# Reading an antibody interface with MTH_771

The target is MTH_771, a UPF0047 protein from Methanothermobacter thermautotrophicus. Its site combines a short helical stretch, neighbouring loops and arginine-rich strands.

Target sequence: MKCGVFMEVYTQELPLRTSRRVELIDITSMVSGVLESSGIRNGILNVFSRHSTSAIFINENESRLLSDIESMLEGTVPVDASYGHNAIDNNADSHLRAVLLGGSQTVPVINGSMDLGTWQSIFFAELDGPRNRRIRVSVAGKP

The binder is an antibody Fv, starting from: VH: QITLKESGPTLVKPTQTLTLTCTVSGFSLTKYKVHWIRQPPGKALEWLGVIWIQGLTEYNAAFMSRLTITKDNSKNQVVLTMNNMDPVDTATYYCARSPKRRGYLDYWGQGTLVTVSS VL: DIQMTQSPSSLSASVGDRVTITCKASQDIDDEVAWYQQKPGKAPKLLIYDNSFLQTGVPDRFSGSGYGTDFTFTISSLQPEDIATYFCQQLLKPPFTFGQGTKLEIK

Structure prediction before any mutation:
Amino acid sequence: MKCGVFMEVYTQELPLRTSRRVELIDITSMVSGVLESSGIRNGILNVFSRHSTSAIFINENESRLLSDIESMLEGTVPVDASYGHNAIDNNADSHLRAVLLGGSQTVPVINGSMDLGTWQSIFFAELDGPRNRRIRVSVAGKP
Amino acid sequence: QITLKESGPTLVKPTQTLTLTCTVSGFSLTKYKVHWIRQPPGKALEWLGVIWIQGLTEYNAAFMSRLTITKDNSKNQVVLTMNNMDPVDTATYYCARSPKRRGYLDYWGQGTLVTVSS
Amino acid sequence: DIQMTQSPSSLSASVGDRVTITCKASQDIDDEVAWYQQKPGKAPKLLIYDNSFLQTGVPDRFSGSGYGTDFTFTISSLQPEDIATYFCQQLLKPPFTFGQGTKLEIK
């Protein structure tokens, strides 16, 4: 009979096939499924993109806002700008946008659920698609 | 219509320099990369090198000491120069393009067989 | 350099059969693989890019799957015109190496 409380780490890799060059995909349900499989009820959850031309961000799933986010990325890091990296890969815009948005997000886990506000969804940002992508979800905490 | 066509000598003596010209049509060398690939008779494809849109080159290290790729955007030409040819260099030589943002070879030339013998 | 090991080296099958060819990368290349068809005396033709995306004009009986180091090319129902040698190519970094090829014949 064990006496004490265990901290656990659960990790799962999620495949994702994207369909457009720039695509914002709500992955909240997929990530919730990983949390559920972990059996962890209180702790932290990390979502990490394994690719330098993609990103993870949290915001509202509203179609006009998503269009505004894509427009913001184009306005800030235009495809047509002159970039040094384009001498060899012609996708510098995708890398720079990924740097701006960030490659991961961490969310508290409270009572078996992600502690997301009402208007928060977790998005995978495809910035150089279409591609086959891999997302790492790690949950650390107590059952 | 997108085409690439390799031209140059079909017979080269050992130690001589091979010069092949890839003439392209239906696309701009300012928007697509061009690769050179060879295939010895009955053998696998060998990637030789690429010239990027901005003119930078990358070569397979196995050939790097004897290989030069150049281009002239206004003439729609990409030129392969390979020094010190040897009978083992006998192969069909292809040029092929890849999209600006990807590396896959979506259009190929017909290839030209180059025989190296005395 | 990344090595692409293709198997089998040759394969015989009947019209209508499902054909599977594999390609193994010497290191993780994500989805960065392309598949080409080469008929005798002809240049290679792109069939599949970035592992699973079908090139325009390629019949949907051709498909690719896998991720990381192990990749599979499939013809769901072999047709007489599919007689060719098939090559994989890694697209991650130079030199952009090819597999040794698989010669496909009809029984």

Binder residues are marked HC (heavy chain) or LC (light chain), and unmarked residues belong to the target. Numbering is sequential along each chain. All structures and effects on binding come from computation, so treat them as plausible estimates that no experiment has checked.

## 1. HC G103->Y

Problem: What does HC G103->Y do in CDR-H3?

Solution: Predicted binding is about the same. Glycine has no steady contact, while tyrosine hydrogen-bonds to the I88 backbone. Contacts with A87 and R17 are lost elsewhere, perhaps offsetting that bond. The start remains the best design so far.

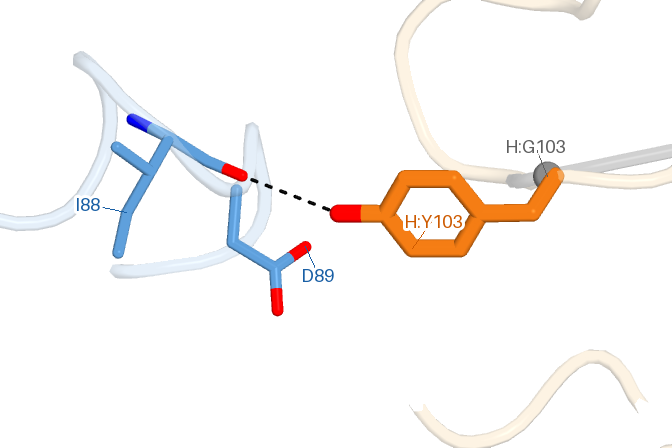
HC G103->Y, with the old side chain gray, the new one orange, and target I88 and D89 blue. In every panel, a dashed line is a polar contact in that particular model; some don't hold up in repeat predictions, and the text doesn't count them.

## 2. HC Q54->K and HC K100->A

Problem: What happens when HC Q54->K in CDR-H2 joins HC K100->A in CDR-H3?

Solution: The pair makes little predicted difference and is set aside. The new lysine rests against A87 as glutamine does, and alanine still reaches N90, suggesting that this contact needs no long side chain.

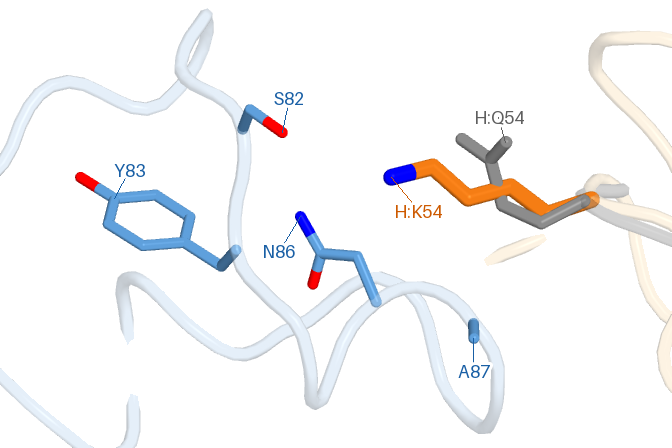
HC Q54->K beside target S82, Y83, N86 and A87.

## 3. LC D30->N

Problem: Does removing a CDR-L1 charge with LC D30->N matter?

Solution: The prediction hardly moves, and aspartate stays. It only grazes H51, and asparagine finds no lasting partner, so the charge probably contributes little.

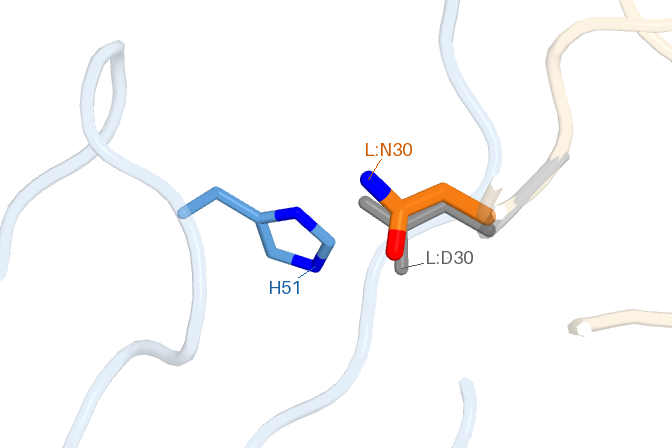
LC D30->N near target H51.

## 4. LC D31->Y

Problem: How does LC D31->Y, an acid-to-aromatic mutation in CDR-L1, fare?

Solution: It is predicted to bind better and becomes the best design so far. Aspartate forms a salt bridge with R131 and hydrogen-bonds to N132. Tyrosine gives those up, lies along N132, R133 and R134, and hydrogen-bonds to R134. Either covering this strand or removing the acid could be responsible.

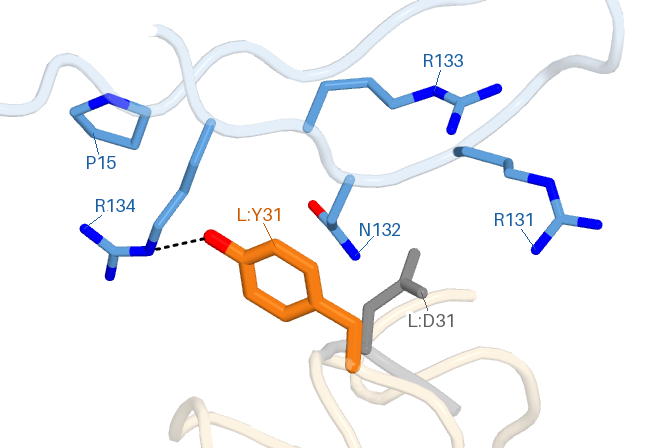
LC D31->Y with target R131, N132, R133 and R134.

## 5. HC R101->L

Problem: What follows from HC R101->L in CDR-H3?

Solution: The predicted loss is large, so arginine stays. It forms salt bridges with D93 and D128, hydrogen-bonds to S94 and the N90 backbone, and leans on R21 and N91. Leucine's side chain cannot make those polar bonds, which may be why this design cannot be placed reliably on the target.

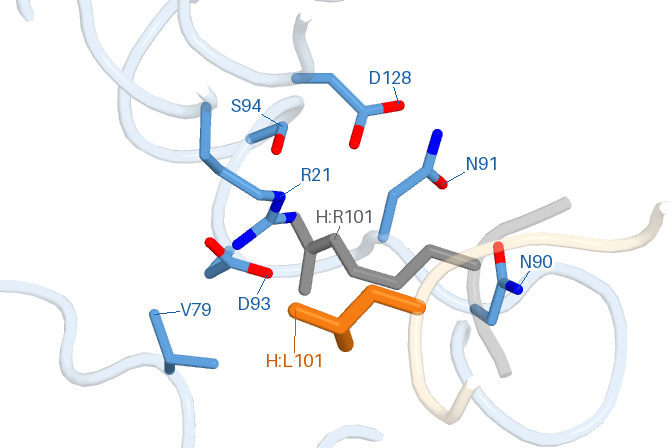
HC R101->L among target R21, N90, N91, D93, S94 and D128.

## 6. LC Y31->A

Problem: What is the effect of removing the ring with LC Y31->A?

Solution: Predicted binding is roughly level, and tyrosine is retained. Alanine touches N132 but not R133 or R134, while LC Y67 gains a hydrogen bond to H51. This suggests that design 4 owes something to removing aspartate.

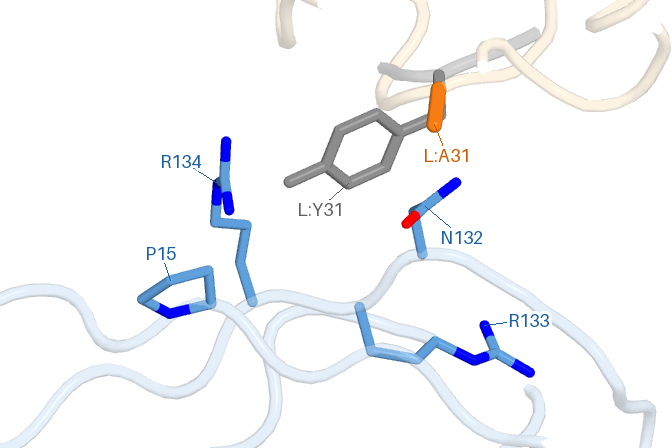
LC Y31->A beside target N132, R133 and R134.

## 7. LC D30->S

Problem: How does a smaller, neutral side chain, LC D30->S, compare?

Solution: No real change is predicted, and the mutation is not kept. In the best design so far, aspartate hydrogen-bonds to H51, whereas serine only brushes it. That bond appears dispensable.

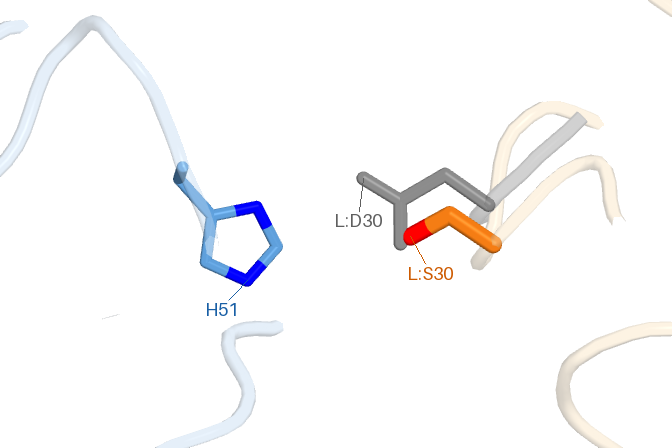
LC D30->S near target H51.

## 8. HC K100->A and HC G103->Y

Problem: What do HC K100->A and HC G103->Y do together?

Solution: They bring a slight predicted gain, and both are carried forward. Alanine preserves lysine's contact with N90. Tyrosine, replacing a glycine with no stable partner, now lies against D89 and hydrogen-bonds to it. That is a plausible source of the gain, but this design cannot separate the two mutations.

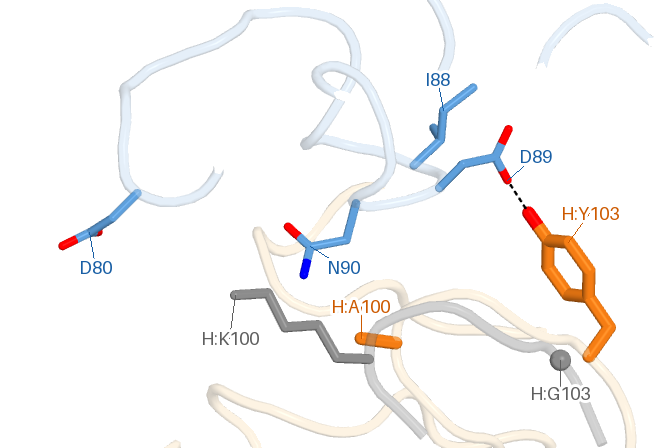
HC K100->A and HC G103->Y with target D80, I88, D89 and N90.

## 9. LC F53->W

Problem: How does CDR-L2 respond to a larger ring, LC F53->W?

Solution: The design is predicted to bind more weakly, so phenylalanine stays. Phenylalanine sits against R17, P130 and R131, while tryptophan misses R131. LC D50 also loses its hydrogen bond to the N132 backbone. The extra bulk may disturb the loop's fit.

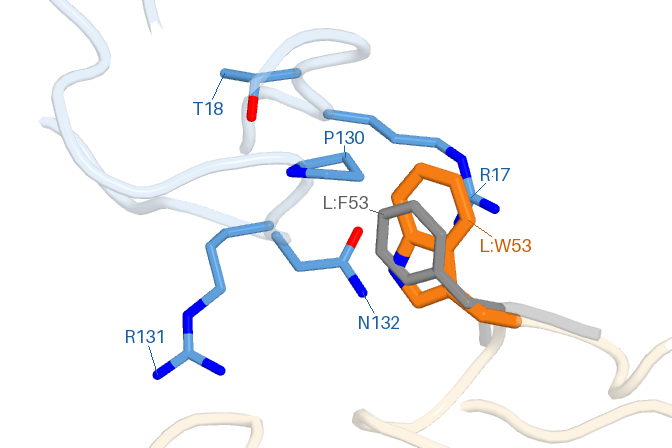
LC F53->W among target R17, P130, R131 and N132.

## 10. HC W52->L

Problem: What comes of shrinking a CDR-H2 side chain with HC W52->L?

Solution: This design is predicted to bind more tightly and is now the best design so far. Leucine keeps the nonpolar contact with I88 but lacks tryptophan's hydrogen bond to its backbone. Meanwhile HC R101 trades its bonds to D93 and S94 for the D128 and G129 backbone. A smaller residue may let the heavy chain settle differently.

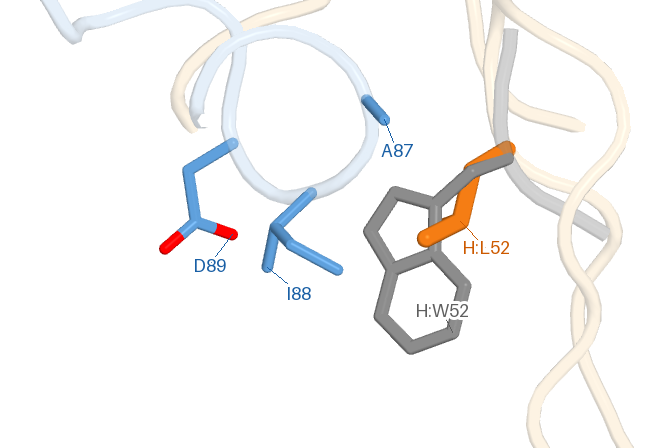
HC W52->L beside target A87, I88 and D89.

## 11. HC L52->F

Problem: Where does an intermediate size, HC L52->F, fall?

Solution: It is predicted to bind slightly better and is carried forward. Both residues press against I88, so the contacts do not explain the difference. Phenylalanine may offer more nonpolar surface without tryptophan's bulk.

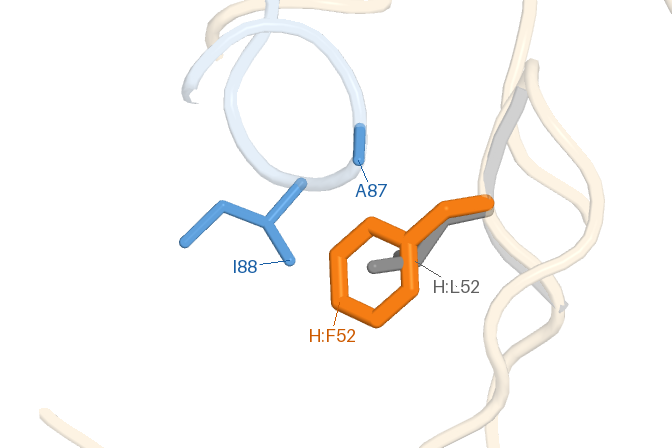
HC L52->F with target A87 and I88.

## 12. LC Y31->A

Problem: With the heavy chain altered, what does LC Y31->A do now?

Solution: This time there is a predicted loss, and tyrosine stays. Alanine keeps N132 but loses the packing and hydrogen bond with R134. Hydrogen bonds from LC D50 to the N132 backbone and from LC S52 to R17 also disappear, although LC D28 and LC D30 gain salt bridges with R134. Compared with design 6, the ring's value seems to depend on the rest of the binder.

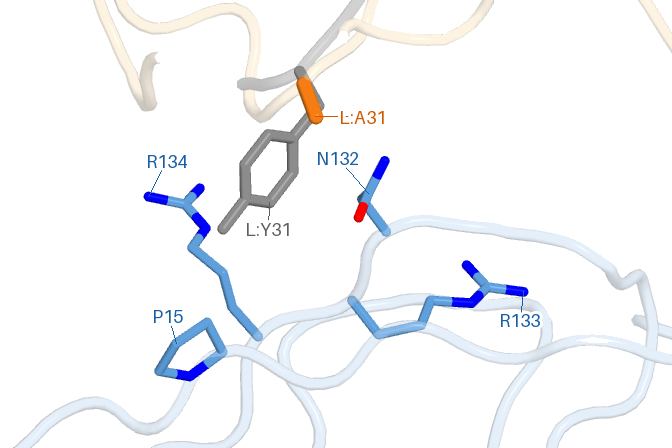
LC Y31->A near target P15, N132, R133 and R134.

## 13. HC R102->Y

Problem: What does trading charge for a ring, HC R102->Y, do in CDR-H3?

Solution: Predicted binding is essentially unchanged, and arginine remains. Tyrosine loses the bonds to D128, including the salt bridge, but still hydrogen-bonds to the G129 and P130 backbone and rests on R131. Removing a positive charge beside R131 may compensate.

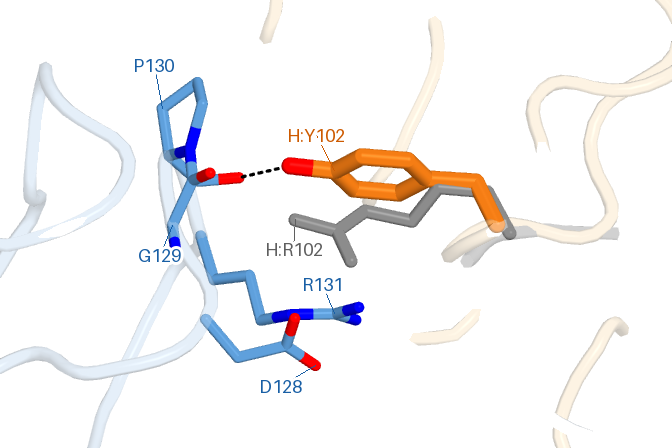
HC R102->Y along target D128, G129, P130 and R131.

## 14. HC Y103->N

Problem: How does a shorter polar residue, HC Y103->N, compare?

Solution: It is predicted to bind slightly worse and is dropped. Tyrosine lies against D89 and hydrogen-bonds to it, while asparagine scarcely reaches it. A new salt bridge from HC K33 to D89 apparently does not make up the difference.

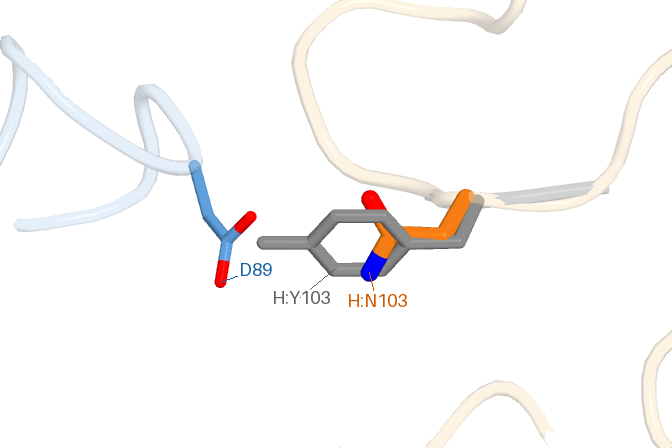
HC Y103->N beside target D89.

## 15. HC R101->W

Problem: What happens with a large aromatic residue, HC R101->W?

Solution: The design is predicted to bind far more weakly, and arginine is kept. Of arginine's partners, tryptophan retains only N90, losing R21, N91, the D128 salt bridge and the bonds to the D128 and G129 backbone. HC R102 also loses its bonds to G129 and P130. Together with the leucine result, this suggests that bulk cannot replace arginine's charged, hydrogen-bonding tip.

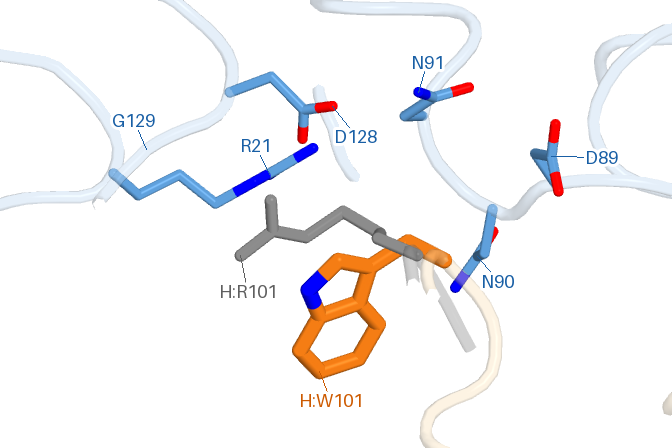
HC R101->W among target R21, N90, N91, D128 and G129.

## What the target wants

The best design overall is design 11, which is predicted to bind far better than the start. It carries HC W52->F, HC K100->A, HC G103->Y and LC D31->Y.

Final sequence: VH: QITLKESGPTLVKPTQTLTLTCTVSGFSLTKYKVHWIRQPPGKALEWLGVIFIQGLTEYNAAFMSRLTITKDNSKNQVVLTMNNMDPVDTATYYCARSPARRYYLDYWGQGTLVTVSS VL: DIQMTQSPSSLSASVGDRVTITCKASQDIDYEVAWYQQKPGKAPKLLIYDNSFLQTGVPDRFSGSGYGTDFTFTISSLQPEDIATYFCQQLLKPPFTFGQGTKLEIK

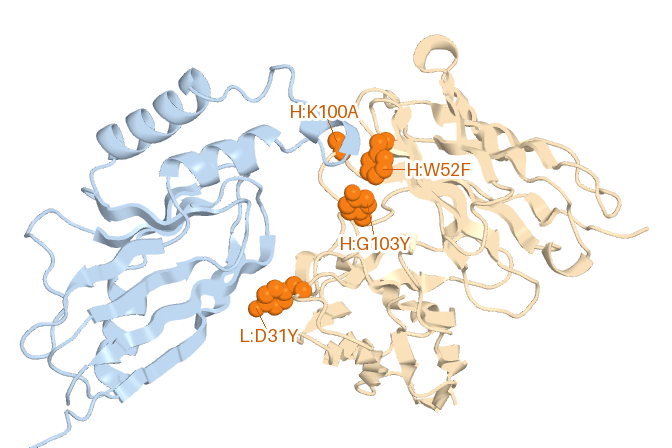
The final complex, with the target pale blue, the binder pale orange, and side chains that differ from the start as orange spheres.

Above all, the predictions favor arginine at HC 101, reaching D128 and the adjoining backbone. Around it they favor moderately sized rings: phenylalanine at HC 52 against I88, phenylalanine at LC 53 against R17, P130 and R131, and tyrosine at LC 31 along N132 and R134. Tyrosine at HC 103, facing D89, is a milder preference.

There is more freedom elsewhere. HC 102 accepts arginine or tyrosine, both bonding to the G129 and P130 backbone. Alanine suffices at HC 100, and LC 30 tolerates small polar residues.

The predictions argue against leucine or tryptophan at HC 101, tryptophan at HC 52 or LC 53, and aspartate at LC 31, where alanine is also disfavored alongside the final heavy chain.